# Tuning a nanobody against a VapC family toxin

A lone histidine is the only aromatic residue in this site, a largely helical patch of aliphatic side chains and scattered arginines. The target is a type II toxin-antitoxin system VapC family toxin from Micrococcales, possibly just one domain of it.

Target sequence: MIVLDTNVVSEPLSRVPDQNVLRWIAEHATDLAITSITVAELRFGVQRMTEGRRRDHLAAAVHDLIVGAAERILPFDAEAADTAGRLRARRESVGRLVSAEDTMIAAICLAGGHALATRNTRDFDDAGVELHNPWAD

Starting nanobody: QVQLVESGGGLVQPGGSLRLSCAASGSIFSILVMGWYRQAPGEQRESVASMGLLGNIKYADSVKGRFTISRDNAKNTVALQMNSLKPEDTAVYYCHAYIVARGEFGDYWGQGTQVTVSS

Co-folded model of the target and the binder:
């Protein structure tokens, strides 16, 4: 499957989405997944917004995405967690450390043999994960 | 402004098939969910089928295996192939979309199309 990082899955929810990203998502729709890490990041992003109509609408959109994606939400399980620890240590040793969330998402991909869709393909070009950039592709 | 236009309803015999179509038009930035609801006389509107942004599909239990939803994102259209129709499928069918337009999220509804399944 192709795992979407949080930035890719968030793009359709932005005020003015990049149309190349929307087209890319539509073209690959039957093969897409998200992670439990992305679920947590999306919920956090909604909950931190000022109360109001936009927050309510975004919360509804996130809820629908999570419910509809159920079987395609990949867990951060023990194998992925072990992989994340190894990946983080390796990348720190060569000065290429990224966020904990991005490391965990990449580790889910490695452990499960999935590709990763991200805007920041350079952050992961040495991680051993097949990469897609929906903004460039 | 955003509009949803349905087509394809009509009268059909039990066991027959119909294909509903819905096209979204206007100043649309993204469509997060498209799908179909239905409402029989005296009943509340119920979800029939929906397709989310990731191609994730939901069906009502009563239509699983008989109805198939599809979406053409290039044309902002959604279709509902309805096979093995039963009298209980008789209802007004509404296209629904959850859309980002001009920086605002919103639910949009079509005018409805009548589907009648009878001998």
């Amino acid at each position: 499957m192709i795992v979407l990082d949080t930035n890719v899955v968030s793009e359709p929810l932005s005020r003015v989405p990049d149309q190349n990203v929307l087209r890319w998502i539509a073209e690959h729709a039957t093969d897409l997944a998200i992670t439990s890490i992305t679920v947590a990041e999306l919920r956090f992003g909604v909950q931190r917004m000022t109360e109001g109509r936009r927050r309510d609408h975004l919360a509804a959109a996130v809820h629908d995405l999570i419910v509809g994606a159920a079987e395609r939400i990949l867990p951060f399980d023990a194998e992925a967690a072990d992989t994340a620890g190894r990946l983080r240590a390796r990348r720190e040793s060569v000065g290429r450390l990224v966020s904990a969330e991005d490391t965990m998402i990449a580790a889910i991909c490695l452990a499960g043999g999935h590709a990763l869709a991200t805007r920041n393909t350079r952050d992961f070009d040495d991680a051993g994960v097949e990469l897609h950039n929906p903004w460039a592709d | 402004q955003v509009q949803l236009v349905e087509s394809g309803g009509g009268l059909v015999q039990p066991g027959g098939s119909l294909r509903l179509s819905c096209a979204a038009s206007g100043s649309i930035f993204s469509i997060l969910v498209m799908g179909w609801y239905r409402q029989a006389p005296g009943e509340q509107r119920e979800s029939v089928a929906s397709m989310g942004l990731l191609g994730n599909i939901k069906y009502a239990d009563s239509v699983k295996g008989r109805f198939t939803i599809s979406r053409d994102n290039a044309k902002n259209t959604v279709a509902l192939q309805m096979n093995s129709l039963k009298p209980e499928d008789t209802a007004v069918y509404y296209c629904h979309a959850y859309i980002v337009a001009r920086g605002e999220f919103g639910d949009y509804w079509g005018q409805g199309t009548q589907v009648t399944v009878s001998s």

All structures and binding effects here are computed, and none has been tested experimentally. Residues are numbered sequentially along each chain, without an antibody numbering scheme. Every substitution is in the nanobody and is compared with the parent, the best design so far.

## The CDR1 edge

Trial 1 changes Ile28 to Asp, and predicted binding is greatly enhanced. The starting nanobody has no reliable placement on the toxin, whereas this variant settles with Asp28 grazing target Val16 and Gln19. Carboxylate may suit an exposed rim better than a hydrocarbon, though such light contact hardly explains the gain. Asp28 is carried forward.

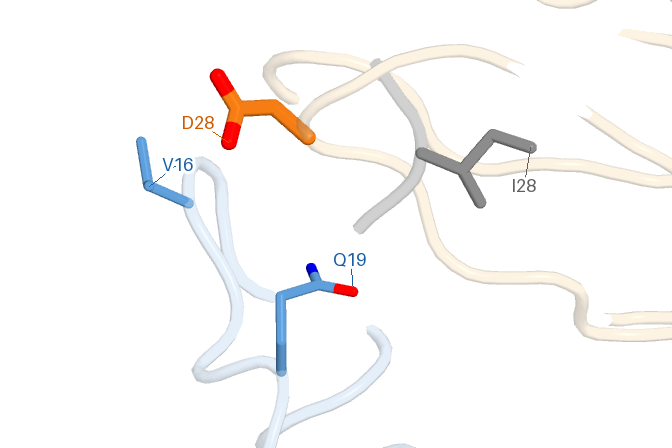
Ile28 to Asp near target Val16 and Gln19, with the old binder laid onto the new pose, the old side chain gray, the new one orange and target residues blue. In every panel, a dashed line is a polar contact in that particular model; the text follows the consensus of the predictions, so the two can differ.

## Contacts across the three loops

For trial 2, Asn56 to Leu with Phe105 to Asn, expected affinity falls sharply. In the parent, CDR2's Asn56 rests against target Gly68 and CDR3's Phe105 against target His57 and Leu58. The variant cannot be placed reliably. Losing the ring's hydrophobic cover is a plausible cause, but either substitution could be responsible.

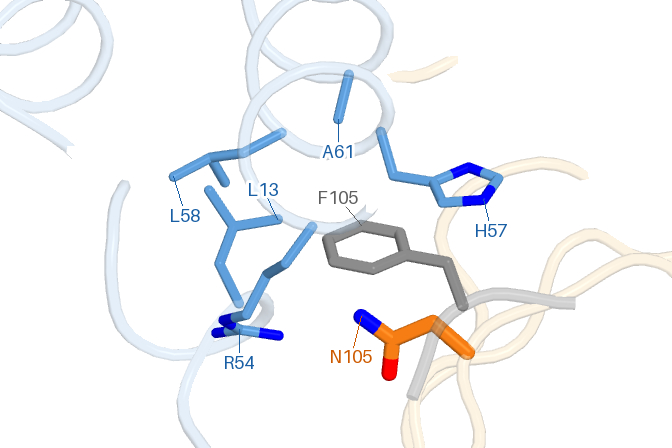
Phe105 to Asn, overlaid on the parent's pose, with target Leu13, Arg54, His57, Leu58 and Ala61.

Introduced in trial 3, Leu32 to Tyr and Arg102 to Lys produce a large predicted loss in binding. CDR1's Leu32 lies against target Leu13, while CDR3's Arg102 only brushes target Arg15. The pose becomes uncertain. Lysine keeps the charge, so I would suspect the bulky tyrosine first.

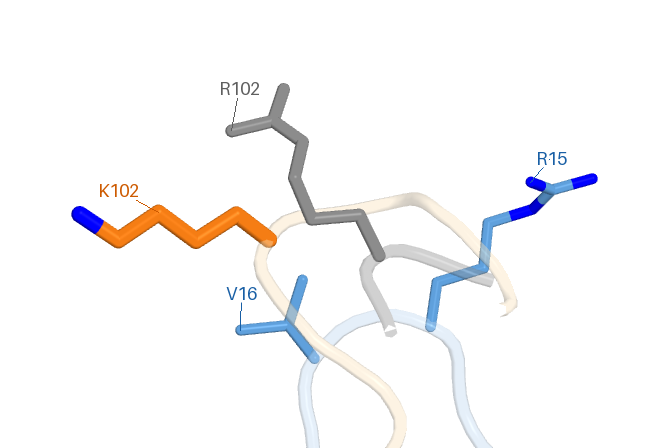
Arg102 to Lys beside target Arg15 and Val16.

Trial 4, Leu54 to Tyr plus Gly103 to His, seems to hurt modeled binding badly. CDR2's Leu54 nestles among target Leu32, Leu65 and Ala69, and its backbone hydrogen-bonds to target Arg72. CDR3's Gly103 backbone bonds to target Arg54. No dependable pose survives, perhaps because one or both rings crowd these spots.

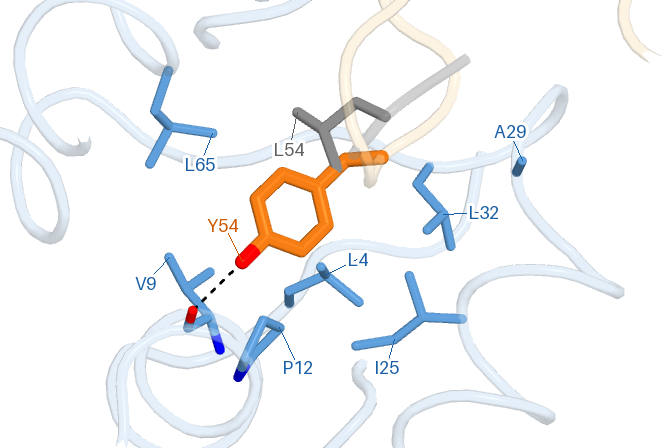
Leu54 to Tyr among target Leu4, Val9, Pro12, Ile25, Ala29, Leu32 and Leu65.

Trial 5 changes Leu32 to Phe and Tyr98 to Asn, and predicted binding is greatly diminished. The leucine contact with target Leu13 and the hydrogen bond from CDR3's Tyr98 to target His57 give way to an unresolved pose. Phenylalanine may be too large and asparagine too short.

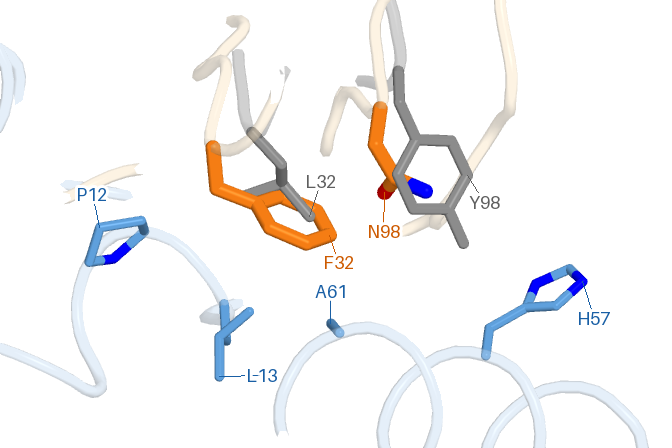
Leu32 to Phe and Tyr98 to Asn, with target Pro12, Leu13, His57 and Ala61.

For trial 6, Tyr98 to Phe alone, expected affinity drops steeply. Only the hydroxyl that bonds to target His57 is removed, yet the model no longer settles on a pose. In this particular parent, that bond apparently helps hold the arrangement together.

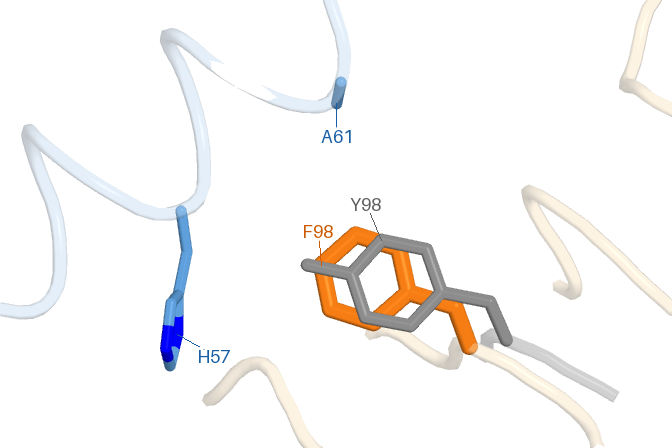
Tyr98 to Phe beside target His57 and Ala61.

In trial 7, Phe29 to Thr and Leu54 to Thr bring a large predicted loss. CDR1's Phe29 merely skims target Pro17, Gln19 and Leu22, while Leu54 occupies the hydrophobic patch around target Leu65. The variant's placement is unreliable, possibly because a short, polar threonine fills that patch poorly.

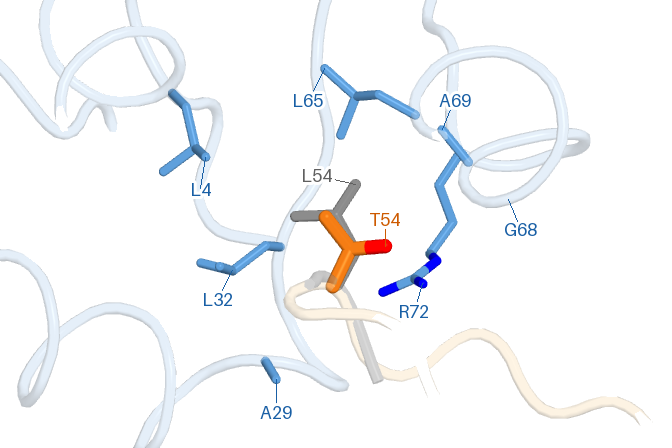
Leu54 to Thr, overlaid on the parent's pose, with target Leu4, Ala29, Leu32, Leu65, Gly68, Ala69 and Arg72.

## CDR2 and the surface around target Pro12

Trial 8, Gly55 to Ala with Asn56 to Asp, seems to help modeled binding. The new methyl turns a glancing contact with target Ala29 into real packing, and Asp56 keeps asparagine's place against target Gly68. Its charge might complement target Arg72, although no salt bridge appears. The credit cannot be divided, and both substitutions are carried forward.

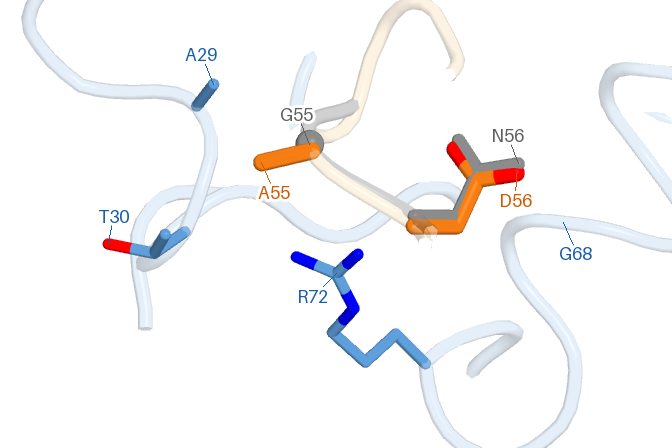
Gly55 to Ala and Asn56 to Asp, with target Ala29, Thr30, Gly68 and Arg72.

Trial 9 combines Leu53 to Ile with Tyr98 to Phe, and predicted binding is strongly diminished. Ile53 in CDR2 still meets target Pro12 and Ile25, as leucine does. Phe98 gives up the bond to target His57 and just grazes target Asp64. Phe105 gains contact with target Ala61, evidently without compensating.

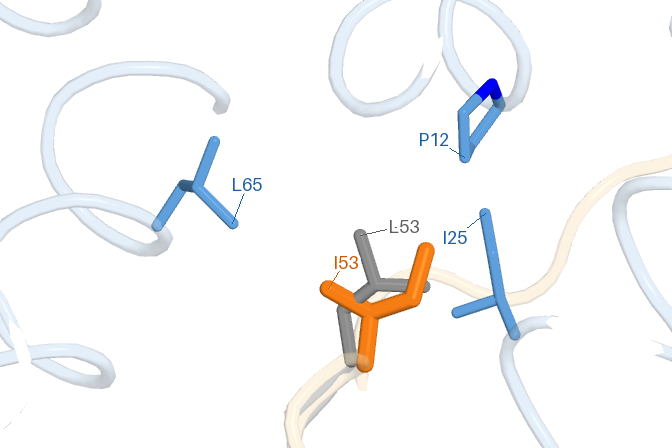
Leu53 to Ile beside target Pro12, Ile25 and Leu65.

For trial 10, Ser30 to Trp with Arg102 to Trp, expected affinity falls a long way. CDR1's Ser30 hydrogen-bonds to the target Pro12 backbone and fits against that proline and target Leu22. Trp30 retains only Leu22, and Trp102 finds no stable partner in place of target Arg15. The bonds from framework Asn73 to the target Ala26 backbone and from Tyr98 to target His57 also vanish, suggesting that added bulk shifts the whole nanobody.

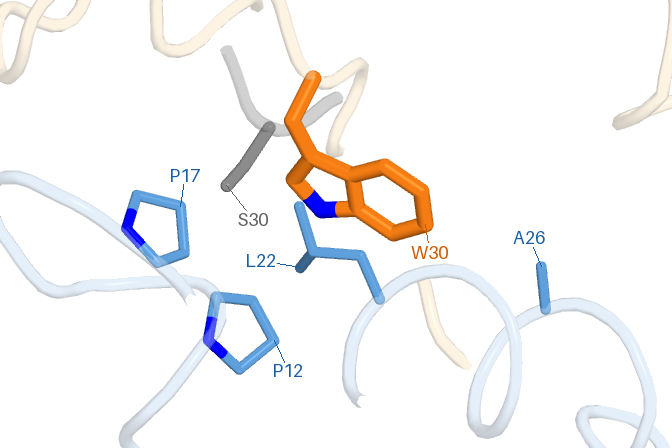
Ser30 to Trp among target Pro12, Pro17, Leu22 and Ala26.

## The CDR3 tip and flanking contacts

Introduced in trial 11, Val100 to Thr and Gly103 to Ala produce a predicted loss. Thr100 keeps valine's faint contacts with target Pro12 and Ser14 but loses target Leu13. Ala103 preserves the backbone bond to target Arg54 and adds packing against target Arg15. These contacts leave the loss unexplained, though the loop may prefer glycine's flexibility.

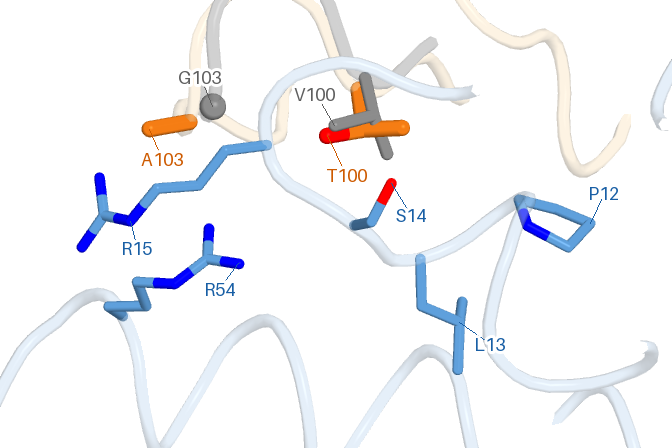
Val100 to Thr and Gly103 to Ala, with target Pro12, Leu13, Ser14, Arg15 and Arg54.

Trial 12, Leu53 to Phe plus Asp56 to Asn, seems to hurt modeled binding severely. Phe53 reaches target Leu65 as well as Pro12 and Ile25, and Asn56 stays against target Gly68. Despite the extra contact, the ring may fit awkwardly, or the lost charge may matter.

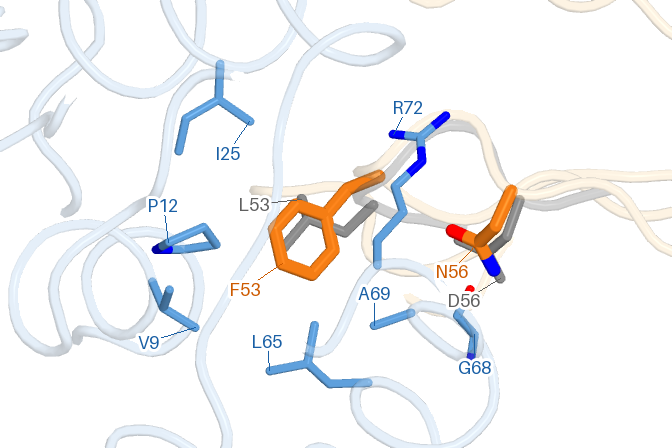
Leu53 to Phe and Asp56 to Asn, with target Val9, Pro12, Ile25, Leu65, Gly68, Ala69 and Arg72.

Trial 13 changes Ser30 to Asp and Phe105 to Tyr, and predicted binding is greatly diminished. The parent's Ser30 bonds to the target Pro12 backbone, and its Phe105 covers target Leu13, His57 and Leu58. The variant has no trustworthy pose. Aspartate cannot normally donate serine's hydrogen bond, and tyrosine brings a hydroxyl to a mostly greasy surface, so either could contribute.

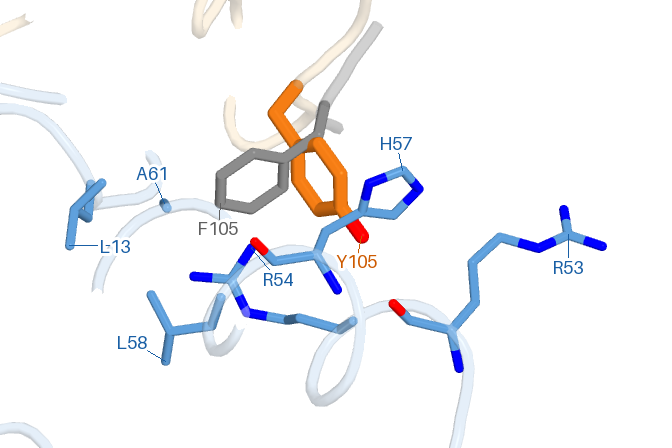
Phe105 to Tyr, overlaid on the parent's pose, with target Leu13, Arg53, Arg54, His57, Leu58 and Ala61.

## Around CDR1

For trial 14, Phe29 to Leu with Val33 to Thr, expected affinity rises. Leu29 brushes target Gln19 and Leu22 just as phenylalanine does, and position 33 has no persistent target contact either way. The contacts do not explain the gain, which might come from the loop's own shape. Both substitutions join the parent.

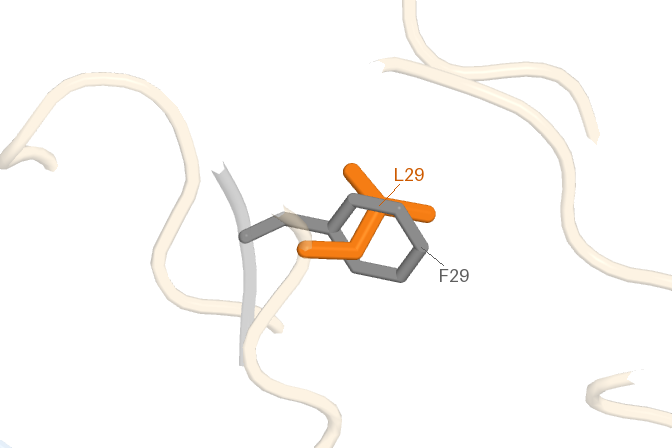
Phe29 to Leu, with no target residue close enough to be drawn.

## Facing target His57, Ile25 and Arg15

Introduced into this newer parent in trial 15, Tyr98 to Phe produces no net change in predicted binding. Hydrogen bonding to the side chain and backbone of target His57 gives way to packing against target Ala61. Meanwhile, the Gly103 backbone gains a bond to target Arg15, and nanobody Glu104 forms a salt bridge with it. These may offset the missing hydroxyl, whose value evidently depends on the background. The parent keeps Tyr98.

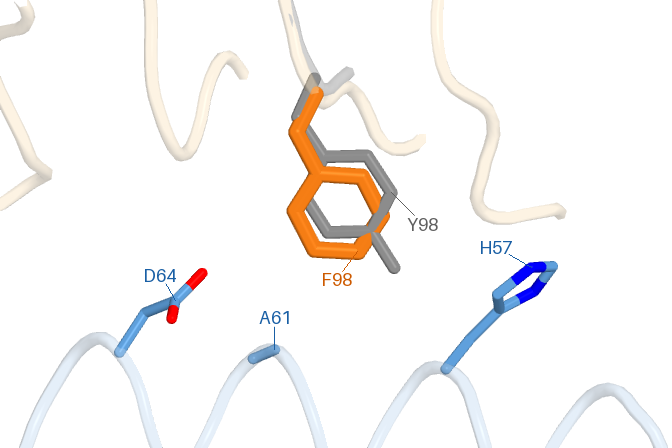
Tyr98 to Phe with target His57, Ala61 and Asp64.

Trial 16, Leu53 to Ile alone, seems to hurt modeled binding. Leucine's firm contact with target Pro12 and Ile25 becomes a light touch on those residues and target Ala29, and Ser30 loses its packing against target Leu22. The isomers are equally large, so branching nearer the backbone probably spoils the fit.

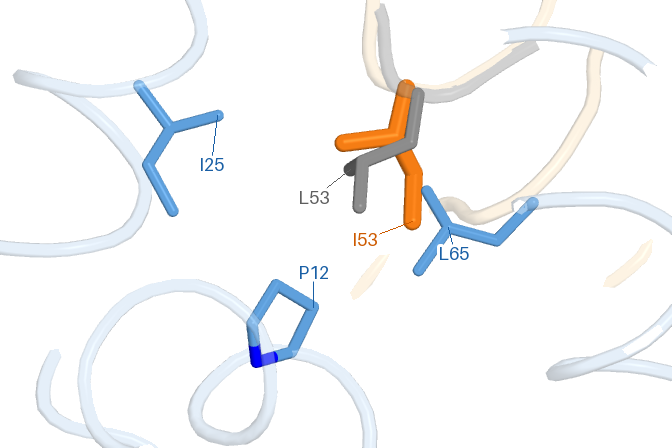
Leu53 to Ile next to target Pro12, Ile25 and Leu65.

Trial 17 changes Gly103 to Asp, and predicted binding is diminished. Aspartate lies against target Arg15 and Arg54 and forms salt bridges with both, while Ala55 gains packing against target Ala29. However, glycine's backbone bonds to those arginines disappear. Exposed salt bridges may not repay the cost of disturbing this loop.

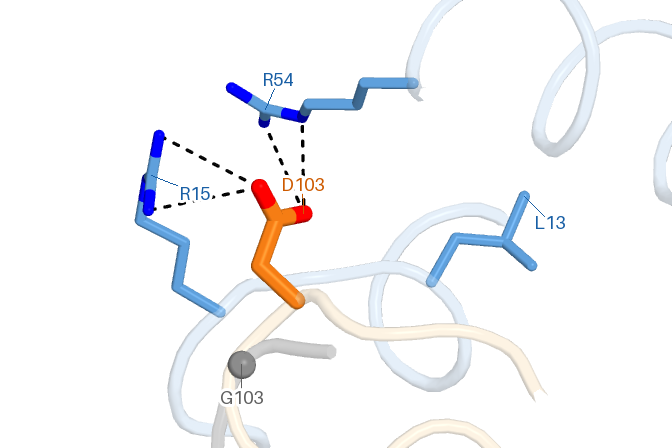
Gly103 to Asp with target Leu13, Arg15 and Arg54.

## What this surface favors

The best design overall comes from trial 14 and carries Ile28 to Asp, Phe29 to Leu, Val33 to Thr, Gly55 to Ala and Asn56 to Asp. It has a confidently modeled interface and is predicted to bind far better than the start.

Final nanobody: QVQLVESGGGLVQPGGSLRLSCAASGSDLSILTMGWYRQAPGEQRESVASMGLLADIKYADSVKGRFTISRDNAKNTVALQMNSLKPEDTAVYYCHAYIVARGEFGDYWGQGTQVTVSS

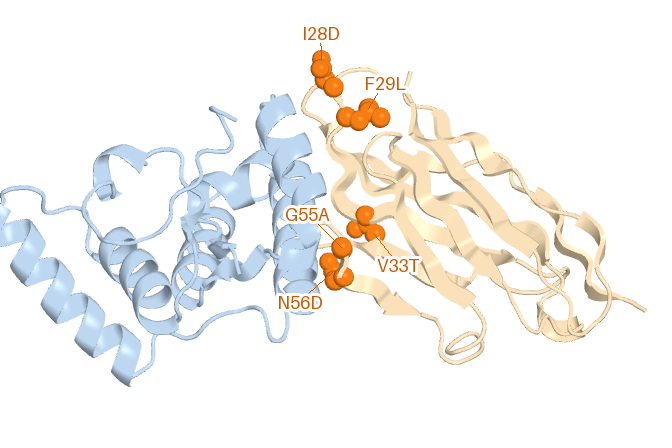
The whole final complex, with the target pale blue, the nanobody pale orange and the side chains that differ from the start as orange spheres.

The predictions favor leucines over the aliphatic surface: nanobody Leu32 against target Pro12 and Leu13, Leu53 against target Pro12 and Ile25, and Leu54 against target Leu32, Leu65 and Ala69. Nanobody Phe105 supplies a nonpolar ring over target His57 and Leu58. Several of these preferences rest on paired substitutions and remain tentative.

The favored polar contacts often involve backbone atoms. Nanobody Ser30 and Asn73 bond to the target backbone at Pro12 and Ala26, while Gly103 uses its own backbone to engage target Arg15 and Arg54. Tyr98 bonds to target His57, with phenylalanine tolerated only in the final background. At the edges, the models favor Asp28, Ala55 with Asp56, and Leu29 with Thr33.

They argue against aromatic rings at nanobody positions 30, 32, 53 and 54, isoleucine at 53, and replacing Gly103, even with a side chain that pairs with the target's arginines.